# Antibody Fv replacements against a PemK-like, MazF-like toxin

The target is a PemK-like, MazF-like toxin of a type II toxin-antitoxin system from Comamonadaceae: MAGDIVWCHFPQLPGLAPGPKPRPALVLEVREVVSGRLRVLVAYGTSKKLTSLHAGEFVVGKADVGAFRLAGLQADTKFCLQDAVELDFDDTWFKPPAHRPFGENPKIGVLHASLMRKAASAWKAVHSARKVK

The starting Fv, with its heavy chain (HC) and light chain (LC) each numbered sequentially: VH: DVQLQESGPSLVKPSQTLSLTCSVTGDSIGSNYWSWIRKFPGNRLEYMGYVKFNGSANYNPSLKSRISITRDTSKNQYYLDLNSVTTEDTATYYCANIFYDYWGQGTLVTVSA VL: DIVLTQSPATLSVTPGNSVSLSCRASQSKAKYLHWYQQKSHESPRLLIKATSKRASGIPSRFSGSGSGTDFTLSINSVETEDFGMYFCQQYTTGPLTFGGGTKLEIK

Backbone model:
Amino acid sequence: MAGDIVWCHFPQLPGLAPGPKPRPALVLEVREVVSGRLRVLVAYGTSKKLTSLHAGEFVVGKADVGAFRLAGLQADTKFCLQDAVELDFDDTWFKPPAHRPFGENPKIGVLHASLMRKAASAWKAVHSARKVK
Amino acid sequence: DVQLQESGPSLVKPSQTLSLTCSVTGDSIGSNYWSWIRKFPGNRLEYMGYVKFNGSANYNPSLKSRISITRDTSKNQYYLDLNSVTTEDTATYYCANIFYDYWGQGTLVTVSA
Amino acid sequence: DIVLTQSPATLSVTPGNSVSLSCRASQSKAKYLHWYQQKSHESPRLLIKATSKRASGIPSRFSGSGSGTDFTLSINSVETEDFGMYFCQQYTTGPLTFGGGTKLEIK
């Protein structure tokens, strides 16, 4: 689950409803809440503004063919860890892509092991970007 | 298990700043979004705003110029500051996570001369 | 802003009977509602999320339905612990808004 890339109707904050356009999302953490119910901390992916990276962002692009293919991506994708949100792992938020066989889970790929350090660094950057107080 | 608890003064004078603290246990505020909601006399609930773990915030436009929500990840606390209060700001103030499945117990703040 | 109108303001019921609480949204874009219960001197408790999904630990006598602008919380066979305030909340668009509440009280 952590490191999985899933198809997600990510909310368009400040609205908290499932977003109208599904997108790839990177699972950062999985937590069991109660009685086998799961919550996942997910960071959305976007194909926009790929060269304008903030703290907490990293790109998986076509130039890294192995990682790109393993991630199940169709376009160069920036994952935005600064906007991560915890969602219930259910069909409210997560559905398989429409072009895939029915009944498949929402997983579309995994983050390649070579990029896990980059993701961890991005996550640390989110938490150390500015001290409040 | 996640627990939230509000703290701060129960009485604030008009024109002053209302300042409250929410202490979070059982989860890190460094990975979530954290909200303030208030309930007026007469049972009307109002969303006030939230702060993200990176310090950026979203506010109800009705409070826009008076409100500040901040956090301190080292203390696992987040804060509400409401400026220039009037008696109409008398309410029970709640902290909650962004999806409202964890709430604090609430703290009544009275604005009175 | 999406205004949520709850009716009735007060609903008196004898335990064992079933009731329905109404929440009407000012716009059809309010696709998803939460329902909360709040008893005296307690914090709100999430009952129903996403219009129709019971939150963890919520008894099956509670159910939610609706679409468009009209949403309903149903309580089959009301129990004495069910008395209190009930609120709907939309979270589809900002700012997030709550209904005015329905007080469920013993008849």

All structures and outcomes here are predicted by a model, and none has been measured.

## LC A50->E

Q: What happens when LC A50, in CDR-L2, becomes glutamate?

A: The variant ranks far worse, and the starting design remains the incumbent. The alanine makes no steady contact with the target, and with glutamate the model finds no reliable binding pose, so there are no new contacts to compare. Added bulk may be to blame, as may a negative charge near the target's acidic D88, D90 and D91.

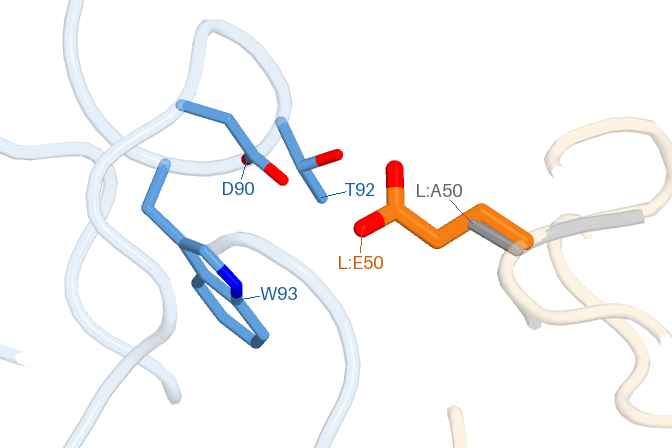
LC A50->E is overlaid on the earlier design's pose beside target D90, T92 and W93, with the old side chain gray, the new one orange and the target blue. These views use one predicted model apiece and draw its polar contacts as dashes; only those that persist from model to model count as bonds in the text.

## HC Y33->I, I98->S and F99->L

Q: How does the design fare with HC Y33->I in CDR-H1, together with I98->S and F99->L in CDR-H3?

A: It outperforms in silico and becomes the incumbent. HC Y33 packs against target L13 and V85 and hydrogen-bonds to the D83 backbone, whereas isoleucine only grazes L13, L16 and V85. At HC 98, serine gives up packing on target L16 for slight contact with L16 and E86. At HC 99, phenylalanine lies against target L16, V85, L87 and W93, while leucine rests on R39.

Elsewhere, HC Y100 now packs on target L16, HC N54 hydrogen-bonds to the target's Q82 backbone, and LC K53 trades its hydrogen bond with target T92 for packing. Smaller side chains may let the loops settle differently, but no single replacement can take the credit.

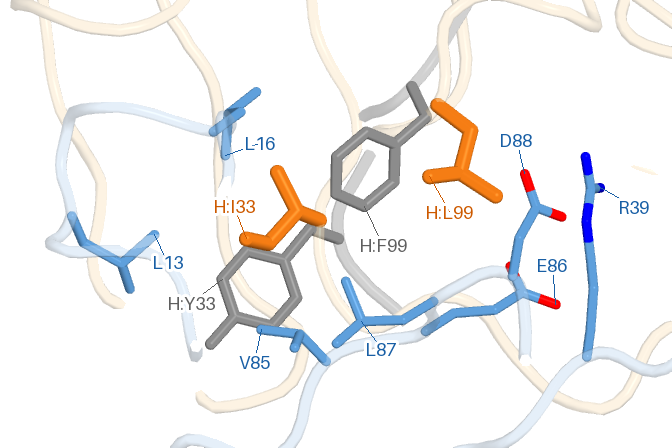
HC F99->L and Y33->I are shown with target L13, L16, R39, V85 and L87.

## HC Y50->V

Q: What does valine do in place of HC Y50, in CDR-H2?

A: It underperforms in silico by a wide margin, so the incumbent stays. The tyrosine packs against target P14, and the valine variant has no trustworthy pose. Aromatic rings stack well on proline, and a short, branched side chain probably cannot supply that surface.

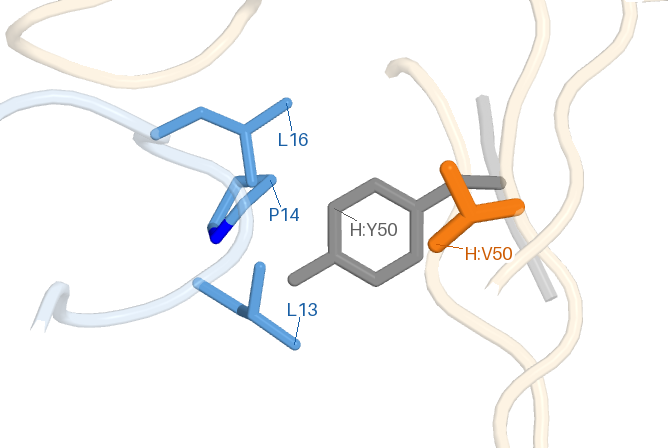
HC Y50->V is shown with target L13, P14 and L16.

## LC A50->L

Q: How does leucine fare at LC A50?

A: This replacement is far inferior by the score and is dropped. Alanine only brushes target T92 in the incumbent, while leucine packs on P18 and T92. However, HC Y100 loses its packing on target L16, and LC K53 its packing on T92. Since both a charged and a nonpolar replacement do badly here, size is the likely shared problem.

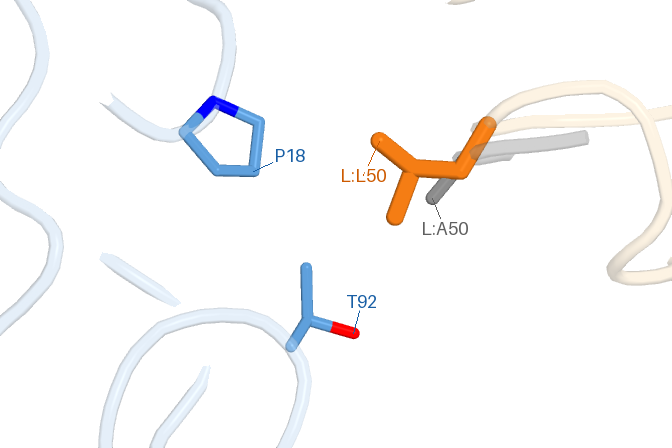
LC A50->L is shown with target P18 and T92.

## LC A55->G

Q: What follows from trimming LC A55, in CDR-L2, to glycine?

A: The ranking is essentially unchanged, and the incumbent keeps its alanine. Either residue makes only marginal contact with target R37, which suggests the methyl group contributes little. HC F53 and N54 pick up packing on target Q82, with no evident benefit.

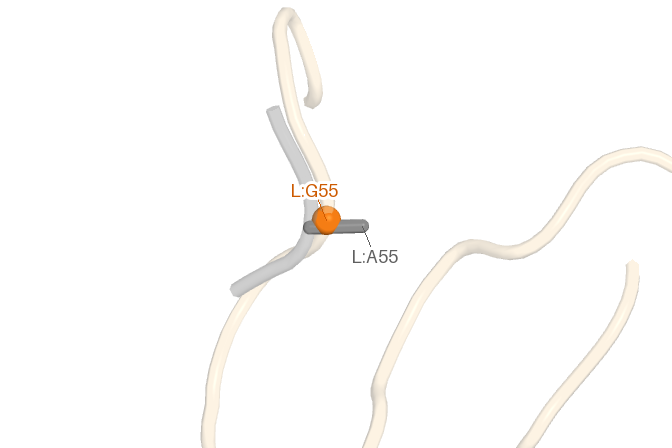
LC A55->G is shown, with no target residue near enough to be drawn.

## LC Y91->K

Q: What is the effect of lysine at LC Y91, in CDR-L3?

A: The replacement is predicted to destabilize the complex and is not kept. Tyrosine packs on target L16 and A17, and its backbone hydrogen-bonds to the backbones of both. Lysine retains these interactions only with L16, and HC Y100 and LC L96 also lose their packing on that residue. A flexible, charged chain seems a poor substitute for a ring against this nonpolar loop.

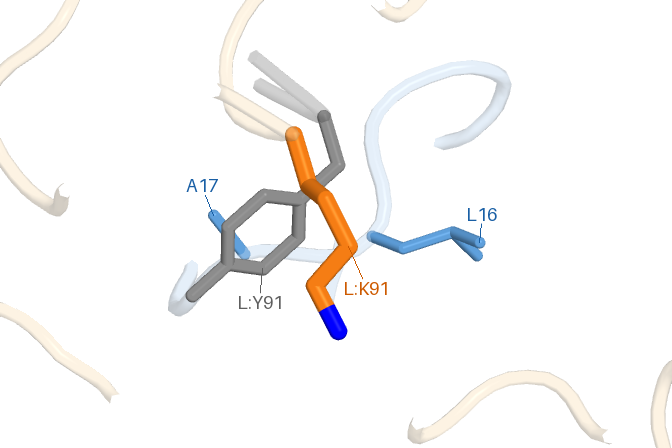
LC Y91->K is shown with target L16 and A17.

## LC G94->S

Q: Suppose LC G94, also in CDR-L3, becomes serine?

A: The design ranks better and takes over as the incumbent. Glycine hardly reaches target P14, whereas serine packs against it, although LC L96 loses its packing on target L16. A small side chain plausibly fills a gap beside the proline, and replacing glycine may also steady the loop.

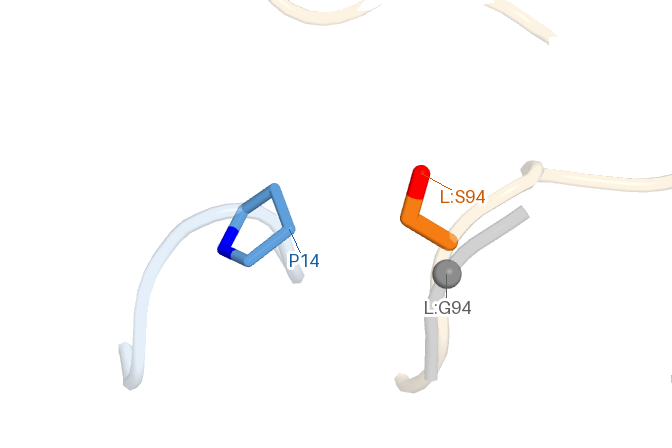
LC G94->S is shown with target P14.

## HC F53->V

Q: What comes of exchanging HC F53, in CDR-H2, for valine?

A: This step is predicted to stabilize the complex, and valine is carried forward. In the incumbent, phenylalanine packs only on target V126, while valine nestles among Q82, A84, W123 and V126. The compact side chain appears to fit more closely between the target's loop and helix.

Neighboring contacts shift too. HC S31 and N32 gain hydrogen bonds to target E29 and E86 respectively, while HC D27 comes near the like-charged E86. Packing is lost between HC N32 and target A84, HC R71 and target R130, and LC K53 and target T92.

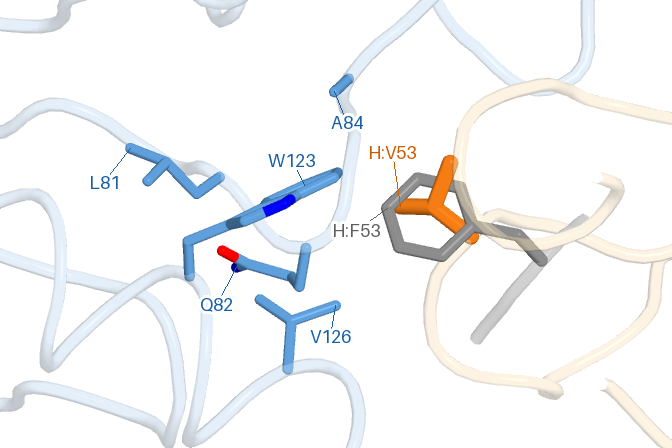
HC F53->V is shown with target L81, Q82, A84, W123 and V126.

## HC V53->T

Q: How does threonine compare with valine at HC 53?

A: Threonine is inferior by the score, so valine stays. The new residue hydrogen-bonds to the target's A84 backbone and still packs on W123, but no longer on Q82, A84 or V126. LC K53 regains packing on target T92. Because threonine and valine have nearly the same shape, the result suggests that this site prefers a methyl to a hydroxyl, even with a hydrogen bond available.

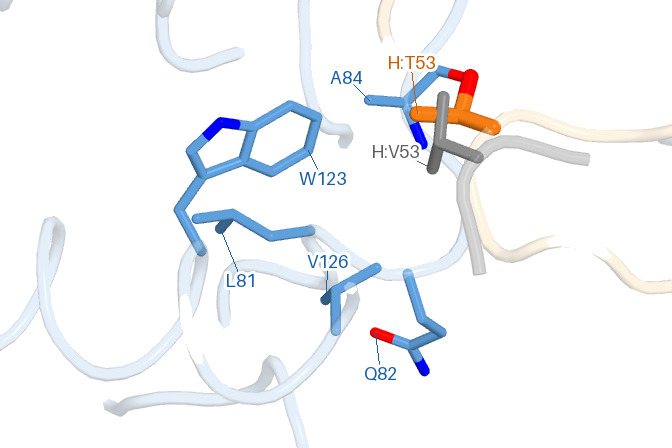
HC V53->T is shown with target L81, Q82, A84, W123 and V126.

## HC I33->L

Q: What does leucine do at HC I33, in CDR-H1?

A: It ranks about level with the incumbent, which keeps isoleucine. Light contact with target L13, L16, A84 and V85 gives way to firmer packing on V85. Meanwhile, HC S31 exchanges its hydrogen bond to target E29 for a backbone hydrogen bond to R31. Either isomer seems adequate beside this largely nonpolar patch.

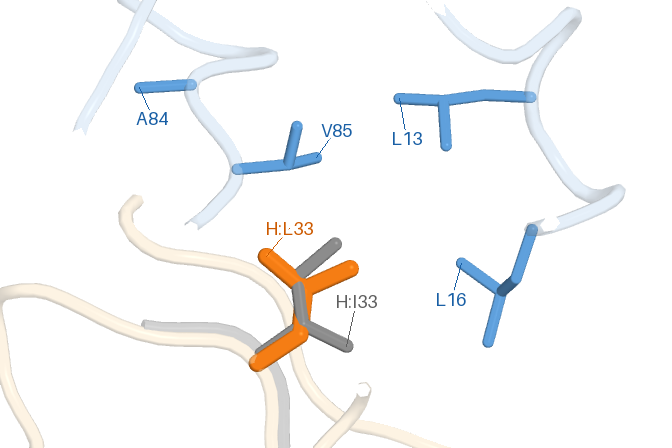
HC I33->L is shown with target L13, L16, A84 and V85.

## HC S98->R

Q: What happens with arginine at HC S98, in CDR-H3?

A: The variant ranks far worse and is set aside. Serine just skims target L16 and E86, whereas arginine hydrogen-bonds to both backbones and packs on L16. LC T92 gains packing on target A17, HC S31 again switches from target E29 to R31, and HC L99 loses packing on target L87.

These contacts do not readily explain so large a drop. One possibility is the cost of burying a bulky positive group that forms no salt bridge.

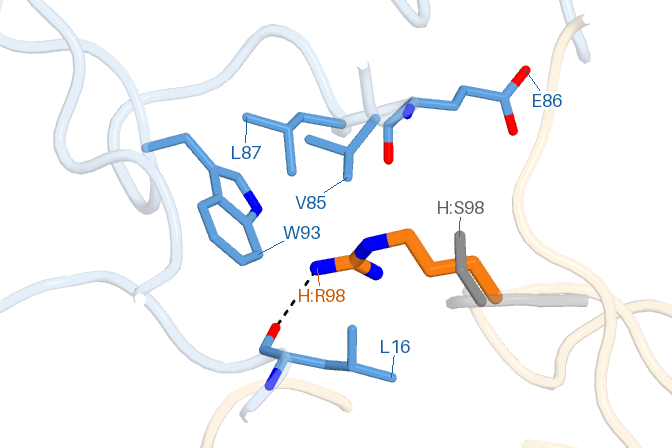
HC S98->R is shown with target L16, V85, E86, L87 and W93.

## LC T92->L

Q: How does the design respond to leucine at LC T92, in CDR-L3?

A: It underperforms in silico, and threonine is retained. The threonine makes faint contact with target G15 and A17, while leucine packs on A17. No other contact changes, so the cause is unclear, though leucine may leave nonpolar surface exposed to water.

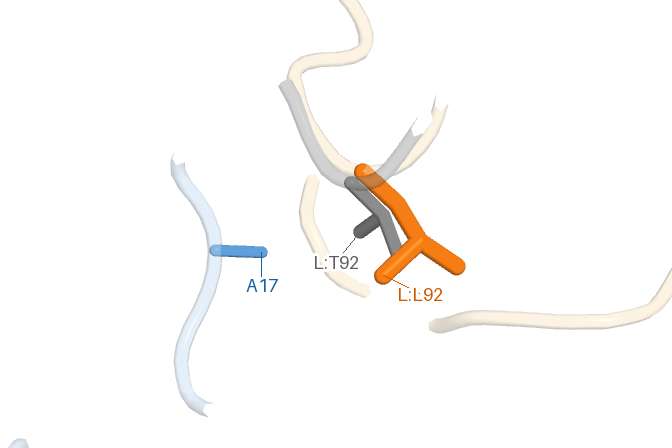
LC T92->L is shown with target A17.

## LC Y32->F

Q: What if LC Y32, in CDR-L1, becomes phenylalanine?

A: The two designs are comparable by the score, and the incumbent stands. Both rings pack against target A17 and P18, so the ring presumably does the work and the hydroxyl adds little.

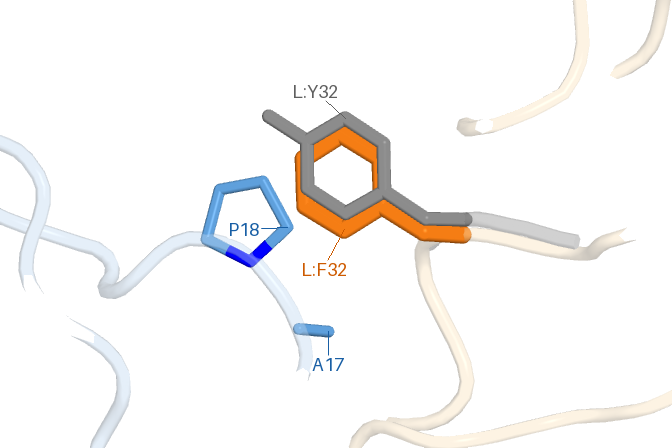
LC Y32->F is shown with target A17 and P18.

## HC G30->N

Q: What does asparagine do at HC G30, in CDR-H1?

A: The ranking hardly moves, and glycine stays. Glycine is at the edge of contact with target W123 and H127, and asparagine packs on H127. The position seems to have room for a side chain, but this one brings no predicted gain.

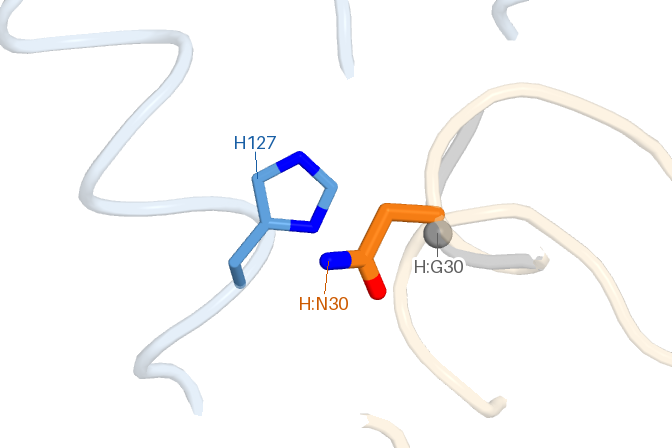
HC G30->N is shown with target H127.

## The final design

The best design overall carries HC Y33->I, F53->V, I98->S and F99->L, plus LC G94->S. It ranks far better than the start, and its interface is predicted with confidence.

Its sequence is: VH: DVQLQESGPSLVKPSQTLSLTCSVTGDSIGSNIWSWIRKFPGNRLEYMGYVKVNGSANYNPSLKSRISITRDTSKNQYYLDLNSVTTEDTATYYCANSLYDYWGQGTLVTVSA VL: DIVLTQSPATLSVTPGNSVSLSCRASQSKAKYLHWYQQKSHESPRLLIKATSKRASGIPSRFSGSGSGTDFTLSINSVETEDFGMYFCQQYTTSPLTFGGGTKLEIK

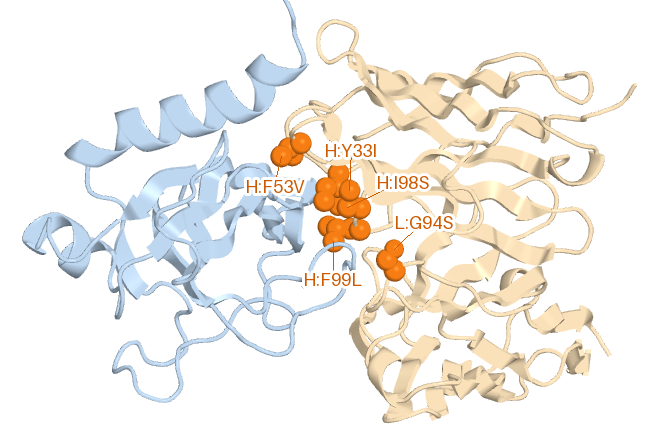
The final complex is shown with the target pale blue, the binder pale orange and the side chains that differ from the start as orange spheres.

## What this target wants from a binder

The predictions favor aromatic rings around the target's P14 to P18 loop. HC Y50 packs on P14 and L16 and hydrogen-bonds to the P14 backbone, and HC Y100 covers L16. LC Y91 holds L16 and A17 through packing and backbone hydrogen bonds, while tyrosine or phenylalanine at LC 32 covers A17 and P18. Serine is preferred to glycine at LC 94, where it joins HC N58 against target P14.

At HC 53, the model favors a compact, nonpolar valine among target Q82, A84, W123 and V126. Isoleucine and leucine serve equally at HC 33, and HC L99 rests against target R39 and L87.

The modelled salt bridges pair HC K52 with target D83, HC D101 with target R39, LC K49 with target D88, and LC K53 with target D91. HC S31 and N32 add hydrogen bonds to target E29 and E86. No step tests these positions directly.

The predictions argue against enlarging LC A50, placing arginine at HC 98, leucine at LC 92 or threonine at HC 53, and trading the ring at HC 50 for valine or at LC 91 for lysine. Extra contacts from a larger side chain often accompany a worse ranking here, so each replacement is best judged by the fit of the whole interface.